Researcher: The target is a STAS/SEC14 domain-containing protein from Sphingomonas, and the binder is an 89-residue minibinder.

Target sequence: MHKLINHNQERIIEVQLTGLCSMEEFRIFTDELRAAIASFPPGDQQPATLYDFTDATIQTQEVVAAMKALAEHPAMIHRRVAMYTEGVLARRQALRISENRENMRVFKSRVEAIEWLKTV

Starting design: SKKRKERLEIIKFAIQEIMKDDDVLEEYLEEYGFSPASRERIVSEFKKYLKEKGLDESDLNDPEATEEVRKELVKLLGGNPKAAKVFVN

The two are predicted to dock like this:
Amino acid sequence: MHKLINHNQERIIEVQLTGLCSMEEFRIFTDELRAAIASFPPGDQQPATLYDFTDATIQTQEVVAAMKALAEHPAMIHRRVAMYTEGVLARRQALRISENRENMRVFKSRVEAIEWLKTV
Amino acid sequence: SKKRKERLEIIKFAIQEIMKDDDVLEEYLEEYGFSPASRERIVSEFKKYLKEKGLDESDLNDPEATEEVRKELVKLLGGNPKAAKVFVN
């Protein structure tokens, strides 16, 4: 299950993932993310993304690969992305997702993730 | 089934990460509230098991090796059902 929350003033799209994501759910999520990005007024930068993985399970290899491919897509590669999770295994997956990305980082807490996204 | 295959993939991933880095298992145990003494014992027993079997994470491409290591981890984690849940088929 996924939920998107737009923080219009901060230009941050918050994504909350709960449980195990199917590839069908992932495709729906990607369509919603593109729509959320498009809903922001033009600015110097595209809106950032904050991933909340707190209530997510460990994901399948297929979903992790798909999230990695999304992060590396030419349309997304310049966006700032923060992910946070408390679990060590989930952190290892997030690091794999972000391994080839600049401007994408993994944190242990929401506060740290938001602070990083607010820096220039 | 599709869900069973996904579950086995998740289990294989978890075991491989634990095998790659001793600190991953230690942190996992702390996460689930194992005492310092229990964490030390479990990490030591798992490292001993892997050394005696001559196993590393690349061996888990063999499903039989994955199943053997899974069973050992479930045994070691058996005092905490929540911690063991990731590894239960």
């Amino acid at each position: 299950m996924h939920k998107l929350i737009n923080h219009n003033q901060e230009r941050i799209i918050e994504v909350q993932l709960t449980g195990l994501c199917s590839m069908e759910e992932f495709r729906i999520f990607t369509d919603e993310l593109r729509a959320a990005i498009a809903s922001f007024p033009p600015g110097d930068q595209q809106p950032a993304t904050l991933y909340d993985f707190t209530d997510a399970t460990i994901q399948t290899q297929e979903v992790v690969a798909a999230m990695k491919a999304l992060a590396e897509h030419p349309a997304m590669i310049h966006r700032r992305v923060a992910m946070y999770t408390e679990g060590v295994l989930a952190r290892r997956q997030a690091l794999r997702i972000s391994e080839n990305r600049e401007n994408m980082r993994v944190f242990k807490s929401r506060v740290e993730a938001i602070e990083w996204l607010k820096t220039v | 089934s599709k869900k069973r295959k996904e579950r086995l993939e998740i289990i294989k991933f978890a075991i491989q990460e634990i095998m790659k880095d001793d600190d991953v298992l230690e942190e996992y145990l702390e996460e689930y509230g194992f005492s310092p003494a229990s964490r030390e014992r479990i990490v030591s027993e798992f490292k001993k098991y892997l050394k005696e079997k001559g196993l590393d994470e690349s061996d888990l491409n063999d499903p039989e090796a994955t199943e053997e290591v899974r069973k050992e981890l479930v045994k070691l984690l058996g005092g905490n059902p929540k911690a063991a849940k990731v590894f239960v088929n």

How does the design sit?

Modeller: All structures and binding effects here are predictions, not measurements. The binder mainly uses its first two helices. On helix 1, E6, E9 and I10 meet the target's I58 to Q61 stretch, F13 rests against I58 and Q93, and A14 against L89. The binder's E17 and loop residue D21 form salt bridges with the target's R92. On helix 2, V24, E27, Y28 and E31 surround the target's V88, with E27 also pairing with R91 and K108.

Researcher: What does the mutant F13L+E17D+E27D do?

Modeller: It is predicted to diminish binding sharply, and no reliable placement emerges. The binder gives up an aromatic ring and shortens acids that reached the target's R92, R91 and K108. Any of these swaps could be responsible.

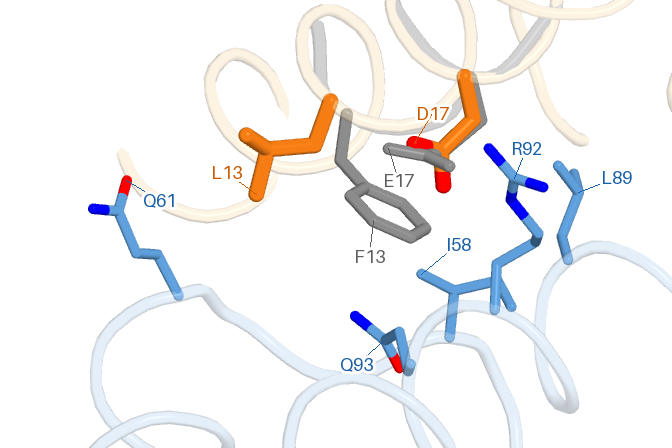
F13L and E17D overlaid on the earlier pose near the target's I58, R92 and Q93, with old side chains gray, new ones orange and target residues blue. The close-ups each come from a single predicted structure, whose polar contacts are dashed; the description keeps to bonds found in a majority of the models.

Researcher: And E6D+A14L+E31R?

Modeller: The predicted effect is strongly negative, again without a dependable pose. Leucine might crowd the target's L89, and arginine reverses the charge of a side chain that hydrogen-bonds to the backbone of the target's V88. Both explanations are guesses.

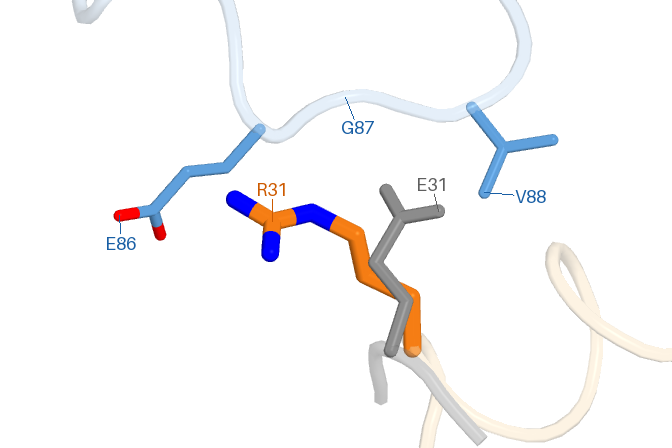
E31R beside the target's E86, G87 and V88.

Researcher: How does E6K+E9S+F34Y fare?

Modeller: The modelled interaction gets weaker. K6 still lies against the target's T60, S9 still hydrogen-bonds to Q61, and the binder's loop position 34 stays away from the interface. Serine loses the glutamate's packing against Q61 but gains other contacts, so the cause is unclear.

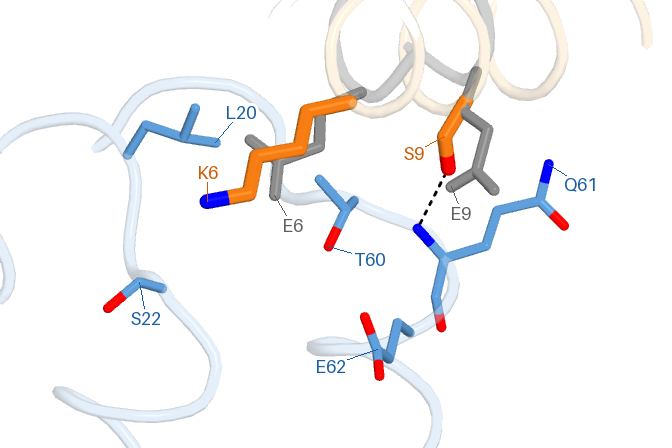
E9S and E6K near the target's T60, Q61 and E62.

Researcher: What about I10Q+A14G+D21N?

Modeller: That is predicted to be very damaging. Q10 gains a hydrogen bond to the backbone of the target's I58 but loses Q59. Glycine, a poor helix former, only grazes L89, and neutral N21 cannot keep the R92 salt bridge. The binder's E27 also loses the target's K108, and Y28 loses V88. These losses plausibly outweigh the new bond.

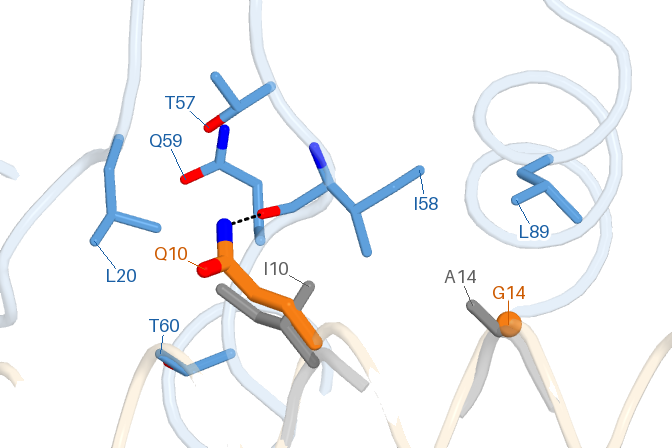
I10Q and A14G with the target's I58, Q59 and L89.

Researcher: What happens with E6D alone?

Modeller: It is predicted to boost binding, and this mutant becomes the template. Both acids sit against the target's T60, so the contacts don't explain the gain. It does suggest that the other swaps caused the trouble in E6D+A14L+E31R.

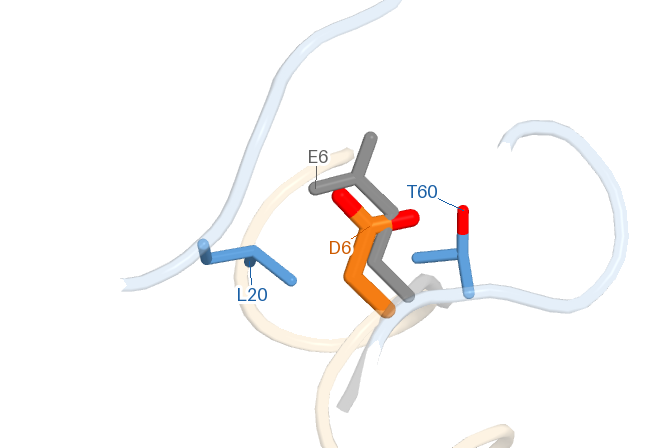
E6D next to the target's L20 and T60.

Researcher: On that template, what does E27D+E31L+V86G give?

Modeller: A much weaker modelled interaction. D27 keeps the target's V88 but loses the salt bridges to R91 and K108, and leucine's side chain cannot hydrogen-bond to the V88 backbone. In the binder's helix 6, G86 gives up a faint contact with the target's L89. The binder's E17 and V24 gain L89, while Y28 loses both V88 and L89, suggesting that helix 2 shifts.

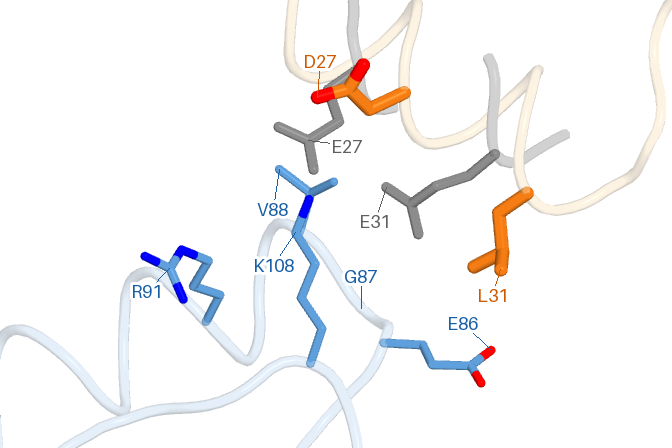
E27D and E31L near the target's V88, R91 and K108.

Researcher: And F13V+E17F+E31R?

Modeller: The predicted effect is heavily negative, and the binder's position becomes uncertain. Valine offers less surface to the target's I58 and Q93, phenylalanine cannot form the R92 salt bridge, and arginine again replaces the acid at the V88 backbone. Their shares can't be separated.

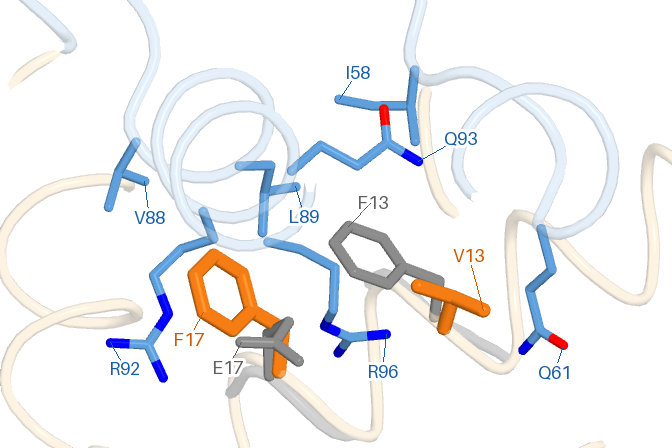
F13V and E17F overlaid on the earlier pose, with the target's I58, R92 and Q93.

Researcher: How about D6N+E27K+E31D?

Modeller: This mutant is predicted to diminish binding greatly. N6 stays against the target's T60, and D31 keeps the hydrogen bond to V88, though it loses the packing around it. K27 puts a positive charge near the target's R91 and K108, and those salt bridges disappear. That reversal is the likeliest cause, although it isn't isolated.

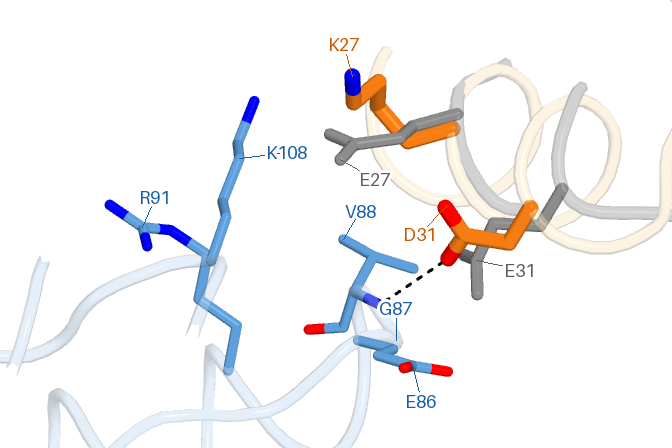
E31D and E27K with the target's V88, R91 and K108.

Researcher: What does D6E+F13W+K20Q do?

Modeller: It is predicted to be advantageous and becomes the template. W13 keeps the target's I58 and Q93 and adds L89, so the larger ring may cover this partly hydrophobic patch better. Position 6 still meets the target's T60, and the binder's Q20, like the lysine before it, only brushes R92. Removing a positive charge near that arginine might also help.

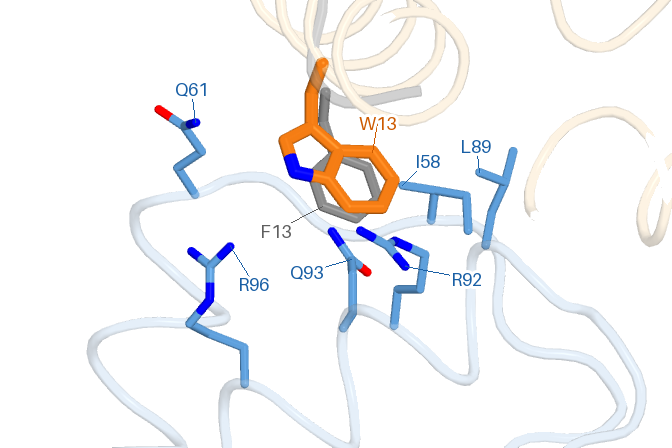
F13W among the target's I58, L89 and Q93.

Researcher: What about E17D by itself?

Modeller: The modelled interaction gets far weaker, and no trustworthy pose remains. The charge is unchanged, but the side chain is one carbon shorter. Glutamate both lies along the target's R92 and pairs with its charged tip, and aspartate presumably lacks the reach. This swap could be enough to explain the earlier F13L+E17D+E27D result.

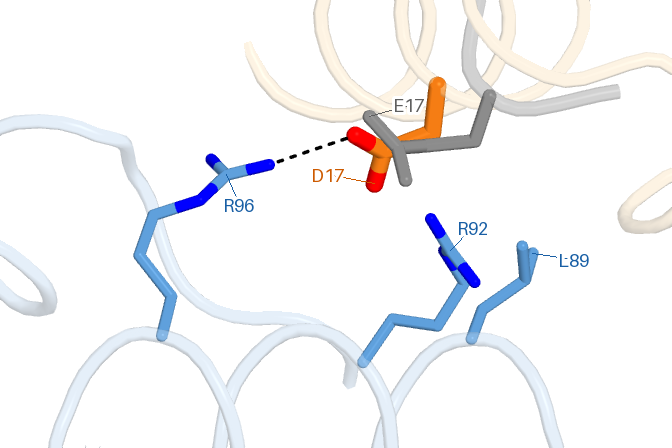
E17D near the target's L89, R92 and R96.

Researcher: And E31D by itself?

Modeller: It is predicted to be tolerated, with essentially no change, so the template keeps E31. Aspartate preserves the contact with the target's G87 and the hydrogen bond to the V88 backbone, while the binder's V24 picks up V88. Either acid seems able to reach this backbone site.

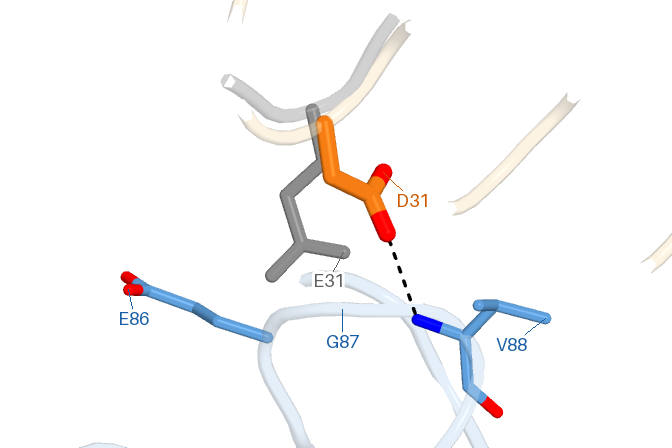
E31D alongside the target's E86, G87 and V88.

Researcher: How does E6Q+E17D+V24T come out?

Modeller: It is predicted to be severely damaging, and the complex cannot be placed reliably. E17D does that alone, so we learn little about a neutral residue beside the target's T60 or a more polar one against R92.

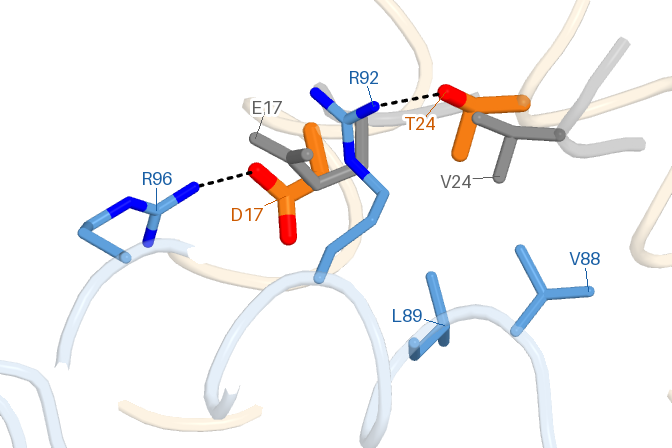
V24T and E17D near the target's V88, L89 and R92.

Researcher: What of E9S+D21N+V24M?

Modeller: The predicted effect is negative. S9 loses the hydrogen bond to the backbone of the target's Q61, and N21 trades the R92 salt bridge for a glancing contact. M24 still leans on R92, but the binder's Y28 loses the target's V88. The lost polar interactions are a reasonable explanation.

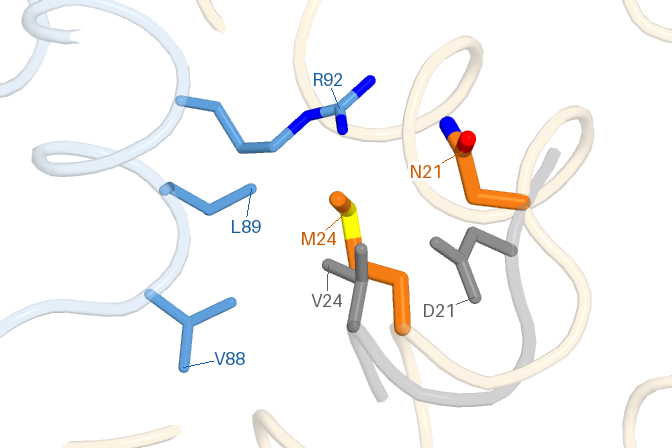
V24M and D21N with the target's V88, L89 and R92.

Researcher: And W13F+N61A+E67D?

Modeller: It is predicted to diminish binding. The binder's positions 61 and 67, in helices 4 and 5, make no lasting contact with the target before or after. F13 keeps the target's I58 and Q93 but lets go of L89, which A14 picks up, and I10 loses T60. The smaller ring is the natural suspect, though the distant swaps could affect the fold.

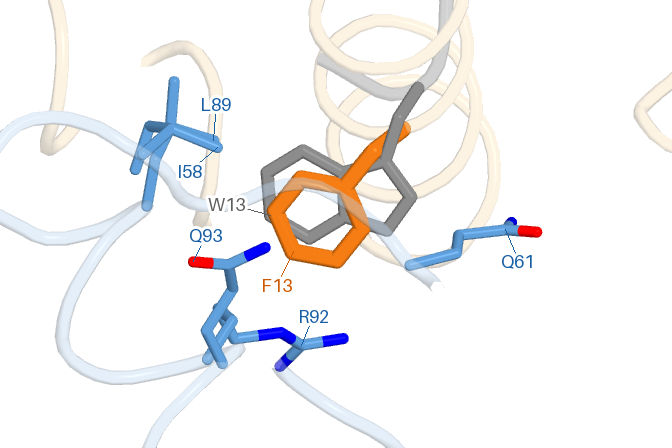
W13F among the target's I58, L89 and Q93.

Researcher: What does E6D+V86L give?

Modeller: The modelled interaction gets stronger, making this the template. D6 meets the target's T60 as glutamate does. The binder's L86 now lightly touches the target's I58 and L89, where valine has no stable contact in the previous template. It may extend the hydrophobic cover, but E6D is favorable alone on the starting design, so leucine's contribution is uncertain.

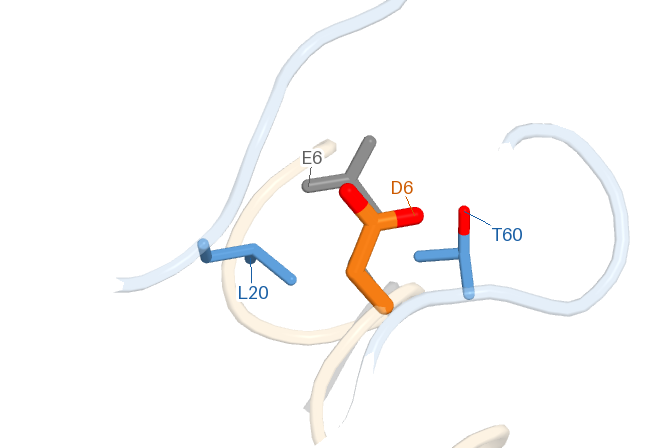
E6D beside the target's L20 and T60.

Researcher: How does E9S+W13F fare?

Modeller: It is predicted to be damaging. S9 retains the target's T60 and the hydrogen bond to the Q61 backbone, but loses its packing against Q61. F13 keeps all of tryptophan's partners and adds the target's R92, which E17 now also lies against. The contacts give no simple explanation, and a ring's size may matter more than which residues it touches.

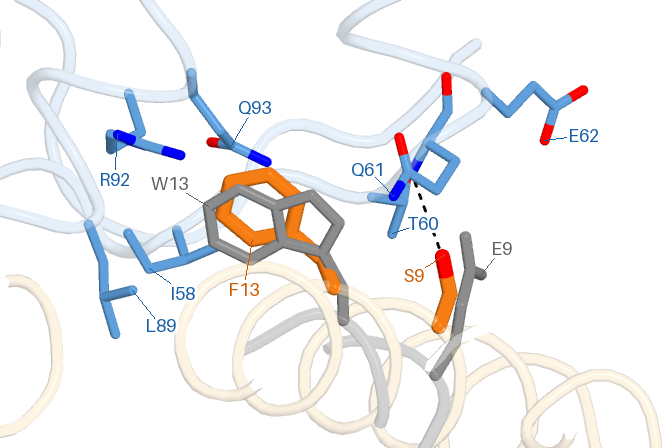
W13F and E9S with the target's I58, Q61, L89 and Q93.

Researcher: And E9S+I10L?

Modeller: The predicted effect is negative. S9 scarcely reaches the target's Q61, losing the hydrogen bond and the T60 contact. L10 keeps the target's I58, Q59 and T60 and adds L20, while the binder's L86 settles against I58. Since leucine preserves the packing, serine seems the likelier cause.

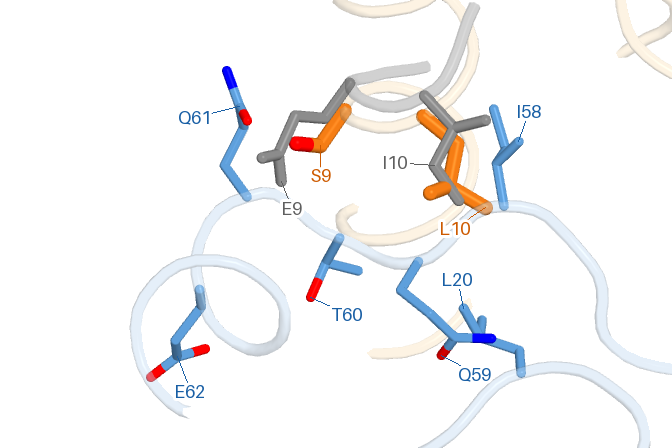
I10L and E9S near the target's L20, I58, T60 and Q61.

Researcher: Which design is best overall?

Modeller: The template carrying E6D+F13W+K20Q+V86L relative to the start. Its predicted binding is far better than the starting design's, and its interface is modelled with confidence. It also shows a salt bridge between the binder's K2 and the target's E62.

Final design: SKKRKDRLEIIKWAIQEIMQDDDVLEEYLEEYGFSPASRERIVSEFKKYLKEKGLDESDLNDPEATEEVRKELVKLLGGNPKAAKLFVN

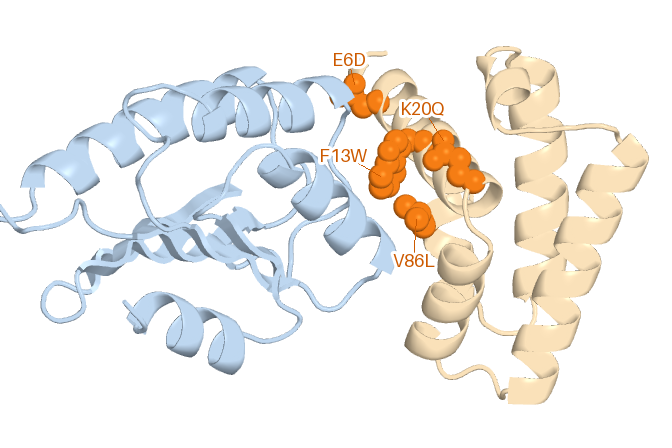
The whole final complex, with the target pale blue, the binder pale orange and side chains that differ from the start as orange spheres.

Researcher: So what does this target want from a binder?

Modeller: The predictions favor acids facing its arginines. The clearest case is glutamate at binder position 17, paired with the target's R92, where even aspartate is very costly. They also favor keeping D21 for R92 and E27 for R91, although those positions change only alongside others.

For the target's I58, L89 and Q93, the predictions favor a large aromatic at binder position 13, with tryptophan ahead of phenylalanine in combined mutants. Around it, the best design has hydrophobic I10 and L86 and a small A14, while V24 and Y28 cover the target's V88.

At the edges, they favor aspartate at binder position 6 beside the target's T60, glutamate at 9 for the Q61 backbone, and either acid at 31 for the V88 backbone. Avoid shortening E17, and be wary of serine at 9, asparagine at 21 and positive charges at 27 or 31, since every mutant carrying one of these is predicted to bind more weakly.